# Mutational analysis of a minibinder against a roadblock/LC7 protein

The target was a roadblock/LC7 domain-containing protein from *Micromonospora*.

Target sequence: MHVDTVMDTELRRLRRRRPEVAGTVLGGRDGMLISSDLPTTDATHLAALAAVSFGVGHQVAHTVRGGGFRESVVHTATGSVVTYPAGRHALLTLVTGADADLEALHVEARAVAERAGSAFDSQRVAVGATP

Starting binder sequence: GKLDSSDLVVDLLVYGLRAANGLADDKYIKRQKKKMKKYSKEDPGVLDEKIKRLEKVLKKLKKPKNPNKFLVEIFAKAIEFAKEVKKEVEEENN

The predicted pose of the binder on its target:
Amino acid sequence: MHVDTVMDTELRRLRRRRPEVAGTVLGGRDGMLISSDLPTTDATHLAALAAVSFGVGHQVAHTVRGGGFRESVVHTATGSVVTYPAGRHALLTLVTGADADLEALHVEARAVAERAGSAFDSQRVAVGATP
Amino acid sequence: GKLDSSDLVVDLLVYGLRAANGLADDKYIKRQKKKMKKYSKEDPGVLDEKIKRLEKVLKKLKKPKNPNKFLVEIFAKAIEFAKEVKKEVEEENN
Repeated sequence: MHVDTVMDTELRRLRRRRPEVAGTVLGGRDGMLISSDLPTTDATHLAALAAVSFGVGHQVAHTVRGGGFRESVVHTATGSVVTYPAGRHALLTLVTGADADLEALHVEARAVAERAGSAFDSQRVAVGATP
Repeated sequence: GKLDSSDLVVDLLVYGLRAANGLADDKYIKRQKKKMKKYSKEDPGVLDEKIKRLEKVLKKLKKPKNPNKFLVEIFAKAIEFAKEVKKEVEEENN
């Protein structure tokens, strides 16, 4: 039996409240998969892609002096893939359908990302993973 | 304030991406080494920690029958660079 984490619960709650969200991935900024509702191979790839995308996006924001990174959006033929900072050490990635209201989604997704990311940050401190 | 170790891993992955695509010239490499050495001075052991975590990710990326070569090369290059910087820091401290 797998014990649900705060992070697992936050992702499930987001999916229930936002039916336009077809997939969720919480990953470390180092690309480590933390939690997902996608098949493991897809989730592993998306977590790694999100970490690389965040690195590029962070540098883009710095280059244009745009403050901090808020989110990255990749529009595909069938929907969008959106990545948000999640606390200090994680990233939340969402896969959506083509007609998703991204402005409304950003508001809720940022809140979920902060809650899930803060839980992850607390777990890292408790097990001594980061000083 | 102090440097955030999240910034170190971000820098390593961007380096890996650039190196994998032939976009890491000597000036960029020198600048990144200086920055990485600053991280290592402020938080001894941080490079070891990040290398171990990146190696875990790389192992998982290689596990599928047909691995994503793009991601594998990026993470491999990032790890290689971190190990090179660690070696240089150890040599400078002797």

All structures and binding effects described here were predicted by computation, and none was measured in the laboratory.

## Helix 3 and its neighbouring helices

The first design introduced E49L into helix 3 of the starting binder, the initial reference, where Glu49 had grazed the target's Arg124 and its tail, Ala129 to Pro131. With E49L in place, the binder was predicted to bind about equally well, and the reference was retained. Leu49 only brushed target Thr130 and Pro131, suggesting that neither side chain contributed much.

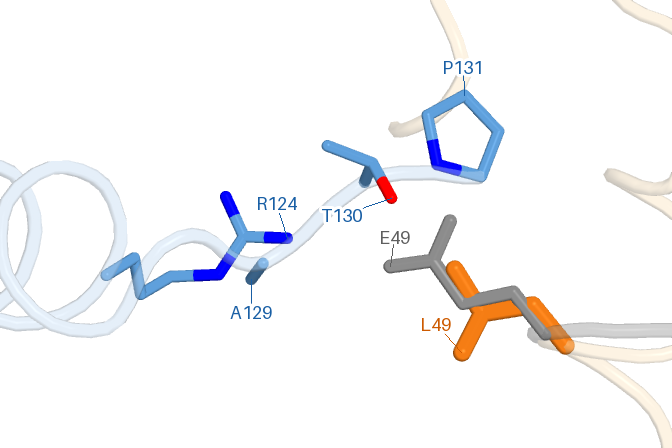
E49L beside target Arg124, Ala129, Thr130 and Pro131, with the old side chain in gray, the new one in orange and target residues in blue. Each close-up shows one of several predicted models, with close polar atoms joined by dashes; some don't hold up in repeat predictions, and the text doesn't count them.

R53D+V57H altered the middle of helix 3. Binder Arg53 had formed a salt bridge with target Asp30, while Val57 had rested against target Gly31 and Met32. In the predictions, the pair appeared to compromise binding severely, and it was discarded. No reliable bound arrangement emerged. Charge repulsion from Asp30 and crowding by the larger histidine were both plausible causes, but could not be separated.

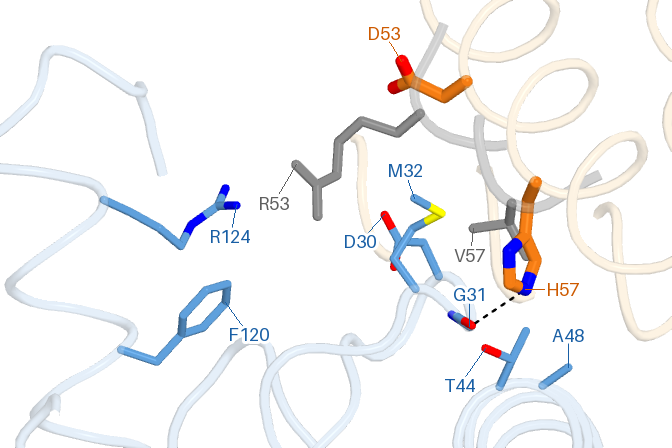
R53D+V57H with target residues including Asp30, Gly31 and Met32.

L71F enlarged a helix 4 leucine that had nestled against His45, Ala48 and Leu49 of a target helix. This variant was expected to bind far more weakly than the reference and was rejected. The binder could no longer be placed with confidence, perhaps because a rigid ring did not fit the space occupied by leucine.

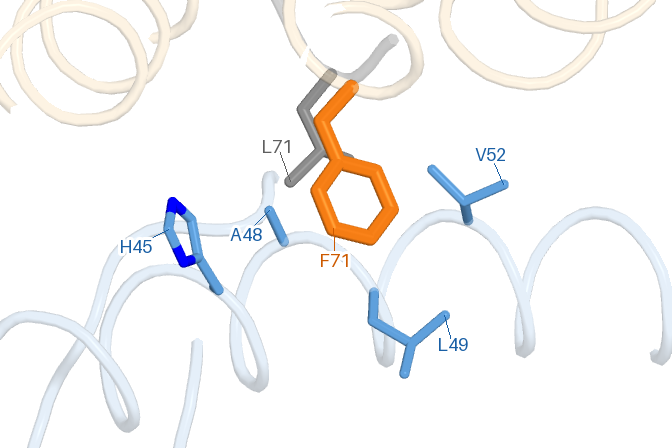
L71F with target His45, Ala48, Leu49 and Val52.

L13Y+F75Y replaced Leu13 of binder helix 1, which had contacted target Asp30 and Ala51, and Phe75 of helix 4, which had covered target Ala48. With both tyrosines in place, modelled binding was much worse, and neither was kept. The predicted placement was too uncertain to assign contacts. Extra bulk or a buried hydroxyl may have been costly at either site.

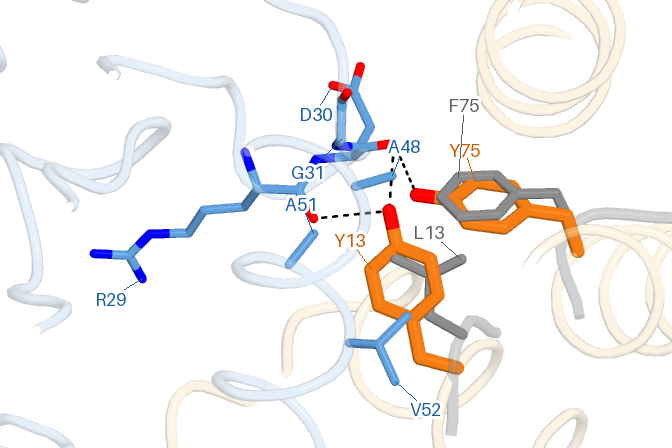
L13Y+F75Y with target residues including Asp30, Ala48 and Ala51.

## Helix 3 and the following loop

K60A+N68E changed binder Lys60, which had skimmed target Met32 and Thr44, and the loop residue Asn68, which had leaned on target His45. The combination appeared neutral in the predictions and was not adopted. Glu68 preserved the histidine contact, Ala60 lightly touched target Thr44, and binder Glu49 settled against target Thr130. Neither original side chain seemed essential.

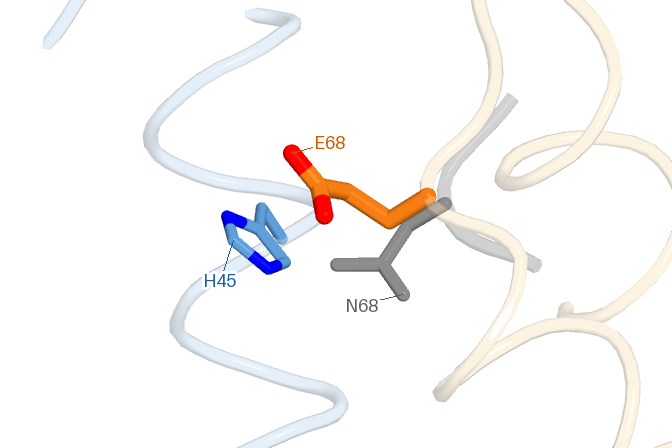
N68E beside target His45.

E49Y+P64Q combined another replacement of binder Glu49, loosely associated with the target's tail, with one of loop residue Pro64, which had only just reached target Thr41 and His45. This variant was expected to bind more strongly and became the reference.

Gln64 hydrogen-bonded to target Thr41 and lay against Thr41, Thr44 and His45. Tyr49 made only glancing contacts, and binder Arg53 lost its close packing against target Asp30. A longer, polar side chain reaching a polar patch offered a likely explanation, although neither mutation was tested alone.

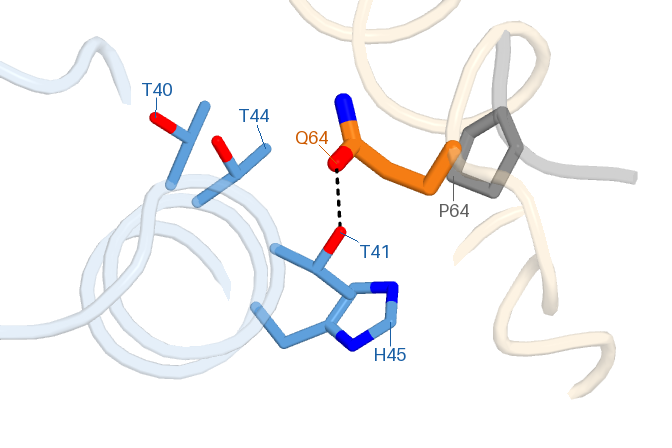
P64Q with target Thr40, Thr41, Thr44 and His45.

## The target's helical face and the binder's amino terminus

V10N placed a polar residue in helix 1, where valine had contacted target Phe54 and Gly55. With V10N in place, the binder was predicted to bind better, and the mutation joined the reference. Asn10 retained only the Phe54 contact. Elsewhere, binder Val14 gained target Val56 and binder Arg53 again packed against target Asp30, while binder Ile74 loosened from target Val52. The benefit may have come from this resettling, since the asparagine's own contacts did not explain it.

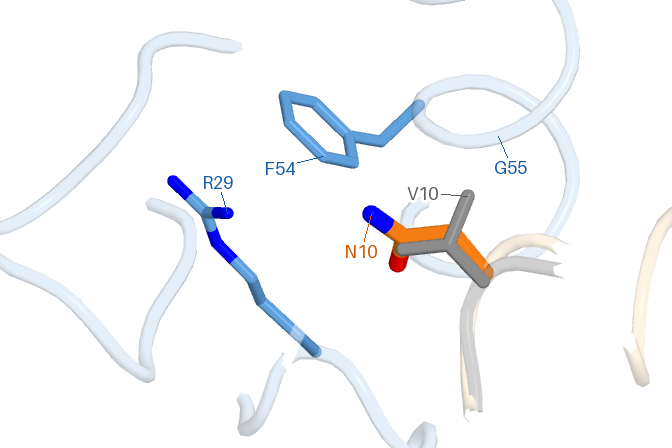
V10N with target Arg29, Phe54 and Gly55.

L17F+L61F enlarged binder Leu17 in helix 1 and Leu61 in helix 3, which had sat against target Val52 and Ala48, respectively. The pair appeared to weaken computed binding greatly and was dropped. Phe17 reached target Val52 and Val56, Phe61 moved to target Thr44 and His45, and binder Asn68 gained a backbone hydrogen bond to His45. These new contacts may not have compensated for crowding or for the lost fit at Ala48.

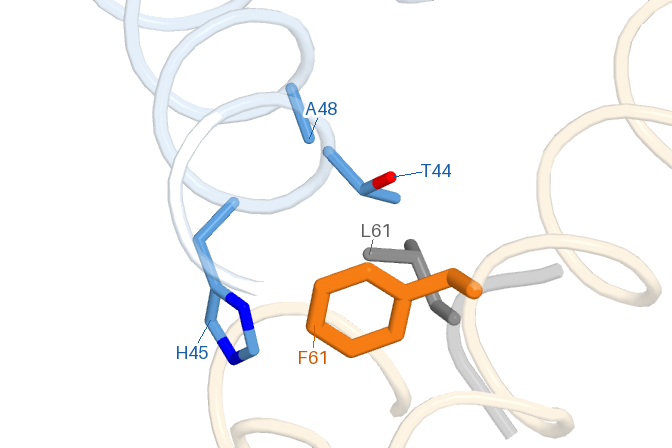
L61F with target Thr44, His45 and Ala48.

G1N changed the binder's first residue, which had made no persistent contact with the target. The variant was expected to bind on par with the reference and was not retained. Asn1 likewise found no stable partner, consistent with a position outside the interface.

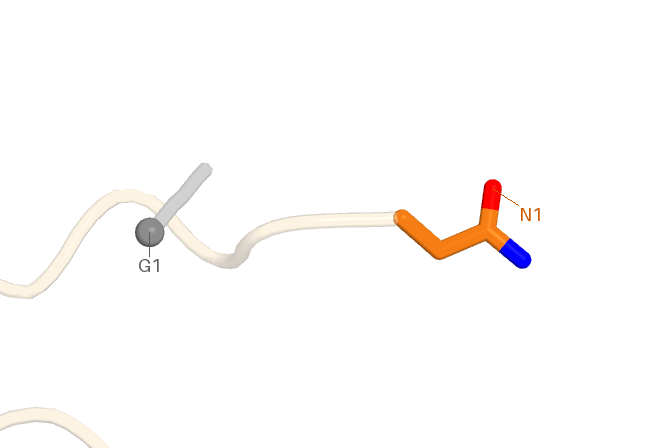
G1N, with the old binder overlaid on the new pose and no target residue near enough to draw.

I74M altered a helix 4 isoleucine that now only grazed target Val52. With I74M in place, predicted binding was worse, so isoleucine stayed. Met74 packed more closely against Val52, and binder Asn10 reached target Gly55. These contacts did not account for the decline, though exchanging a branched side chain for a flexible one may have carried a cost.

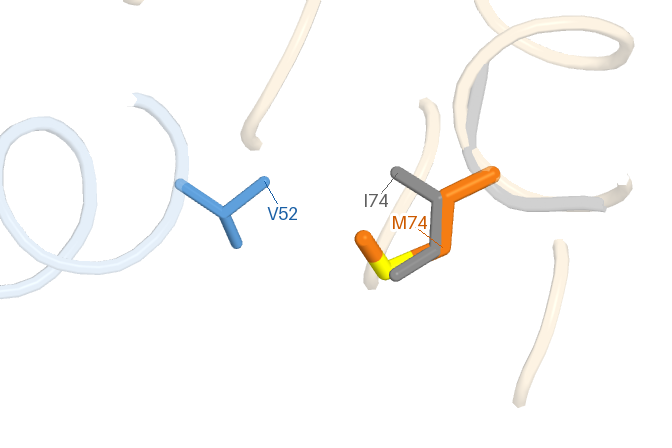
I74M beside target Val52.

N68L made the binder loop residue lying against target His45 hydrophobic. The mutation appeared neutral for modelled binding and was set aside. Leu68 kept that contact and binder Phe70 gained target Leu49, but binder Val14, Leu17 and Leu71 lost packing against target Val56, Val52 and His45, respectively. As with glutamate earlier, position 68 seemed tolerant of different chemistry.

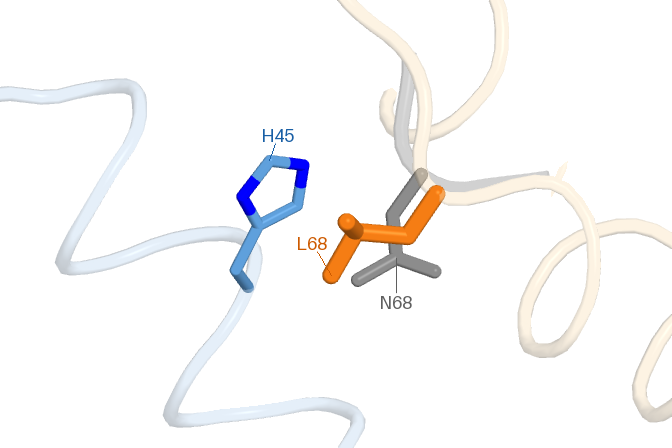
N68L beside target His45.

## The target's Asp30 loop and surrounding surfaces

R53M removed the charge of binder Arg53, which had lain across target Asp30 and Met32 and paired with the aspartate's carboxylate. The variant was expected to bind much more weakly than the reference and was rejected. Met53 scarcely reached either residue, although binder Tyr49 gained a hydrogen bond to the backbone of target Ala129. This single mutation pointed to the salt bridge as an anchor, consistent with the earlier design containing R53D.

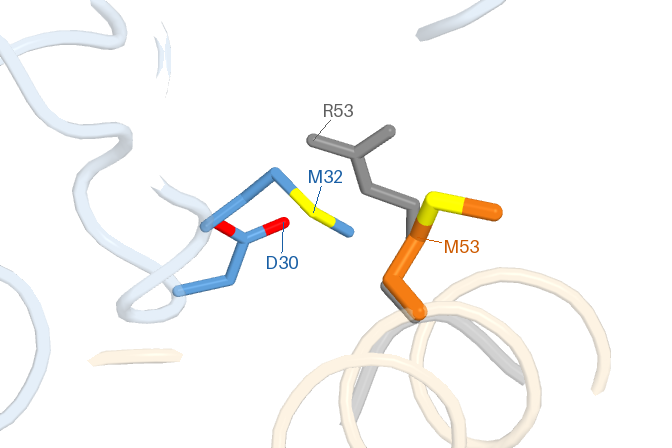
R53M with target Asp30 and Met32.

L17V+D43W shortened binder Leu17, which had rested on target Val52, and replaced Asp43, a binder loop residue without a lasting target contact. With both in place, predicted binding was about the same, and the reference stood. Val17 largely withdrew from Val52 as binder Ile74 closed against it, while binder Trp43 and Ser5 engaged target Pro131. Small gains and losses may have cancelled.

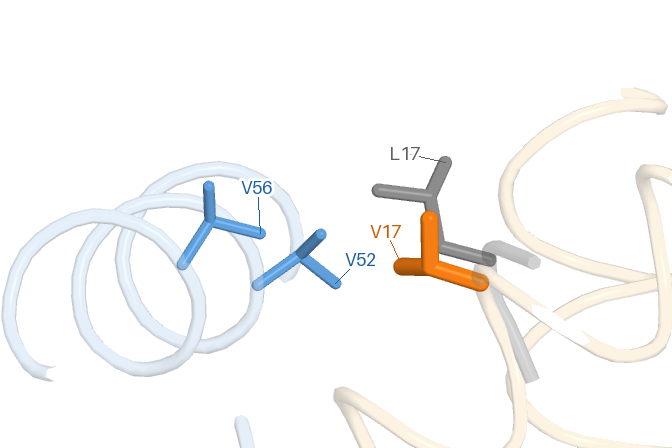
L17V with target Val52 and Val56.

L61F+N68H changed binder Leu61 and Asn68, which had contacted target Ala48 and His45, respectively. The pair appeared to impair computed binding severely and was discarded. His68 stayed against His45 and added a backbone hydrogen bond, whereas Phe61 left Ala48 for target Thr44. Both designs containing L61F thus lost the same contact and fared poorly, casting suspicion on phenylalanine without isolating its effect.

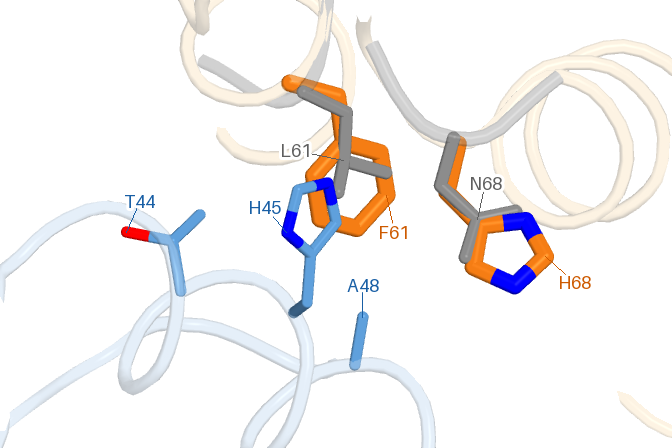
L61F+N68H with target Thr44, His45 and Ala48.

K50Y+K60A replaced two helix 3 lysines, neither of which had consistently touched the target in the reference. The variant was expected to show stronger binding, and both mutations were carried forward. Tyr50 lay against target Asp30, and Ala60 brushed target Thr44. Since K60A had earlier been part of a neutral pair, added packing by tyrosine was the likelier explanation, though K50Y was never tested alone.

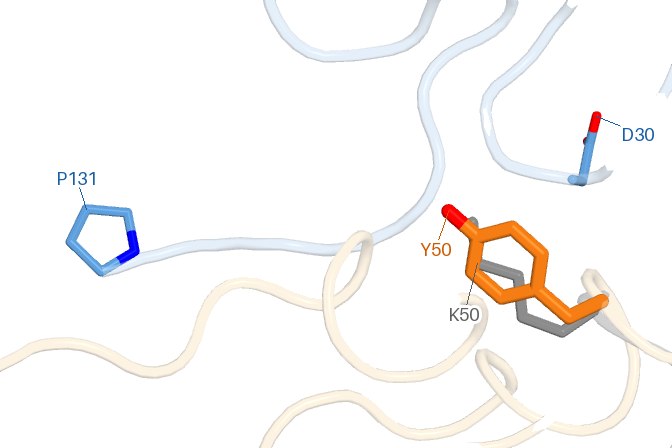
K50Y with target Asp30 and Pro131.

S6A+A76E changed Ser6 of binder helix 1, which had skimmed target Arg88 and His89, and Ala76 of helix 4, which had no stable target partner. With these in place, modelled binding was essentially unchanged, and neither was adopted. Ala6 remained peripheral and Glu76 unengaged. Target Arg29 gained a salt bridge from binder Asp7 and a hydrogen bond from binder Asn10, but competition with water may have limited their value.

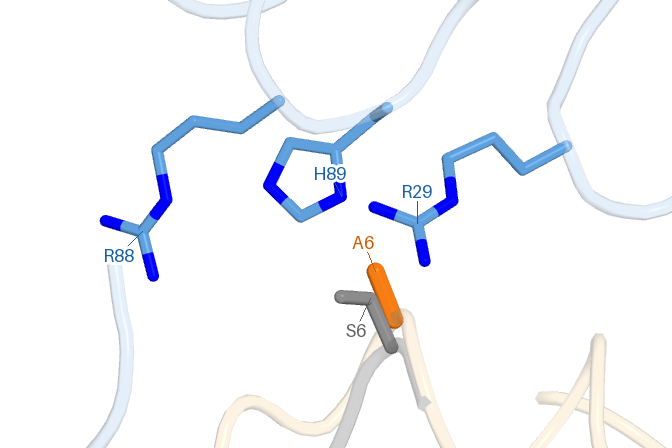
S6A with target Arg29, Arg88 and His89.

V57L lengthened the helix 3 valine seated against target Gly31 and Met32. The mutation appeared to reduce predicted binding sharply, and valine was kept. Leu57 touched the same residues, but binder Leu61 lost its packing against target Ala48. The longer side chain probably wedged helix 3 away from the target, a size limit also consistent with the design containing V57H.

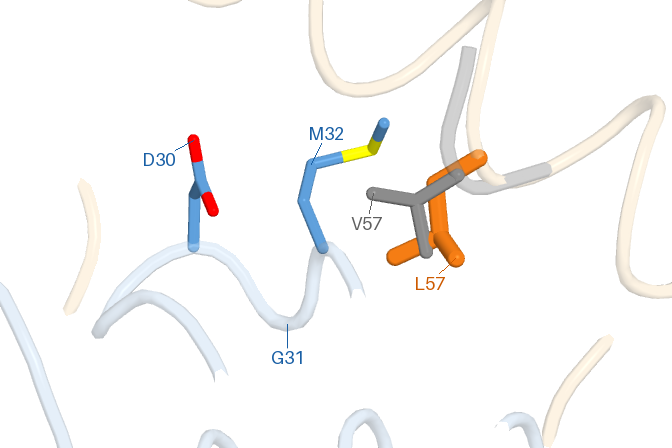
V57L with target Asp30, Gly31 and Met32.

## The interface as a whole

The best design carried V10N+E49Y+K50Y+K60A+P64Q. It was predicted to bind far better than the starting binder, with a confidently modelled interface.

Final binder sequence: GKLDSSDLVNDLLVYGLRAANGLADDKYIKRQKKKMKKYSKEDPGVLDYYIKRLEKVLKALKKQKNPNKFLVEIFAKAIEFAKEVKKEVEEENN

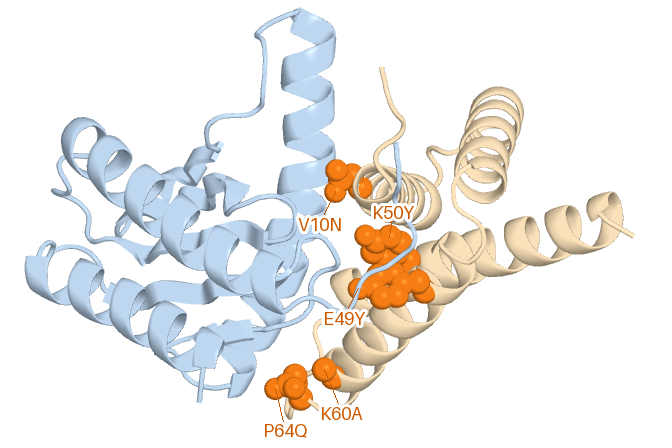
The final complex, with the target in pale blue, the binder in pale orange and side chains differing from the start as orange spheres.

At the target's Asp30 to Met32 loop, the predictions favored a binder with a positively charged Arg53 and a compact Val57, surrounded by Leu13, Tyr50 and Leu54. Along the target helix, they favored closely fitted hydrophobic side chains, with binder Leu61, Leu71 and Phe75 around target Ala48, and binder Val14 and Leu17 near target Val56 and Val52. Polar groups suited the margins, where binder Gln64 hydrogen-bonded to target Thr41, binder Tyr49 to target Arg124, and binder Asp4 paired with target Arg88. Asparagine was also preferred to valine at binder position 10.

The predictions disfavored removing the binder's charge at position 53, enlarging positions 57 or 71, and placing methionine at 74. Evidence from paired mutations also argued against phenylalanine at 61 and against tyrosines at 13 and 75 together. Overall, they favored preserving side-chain size and charge at the centre of the interface while varying its rim.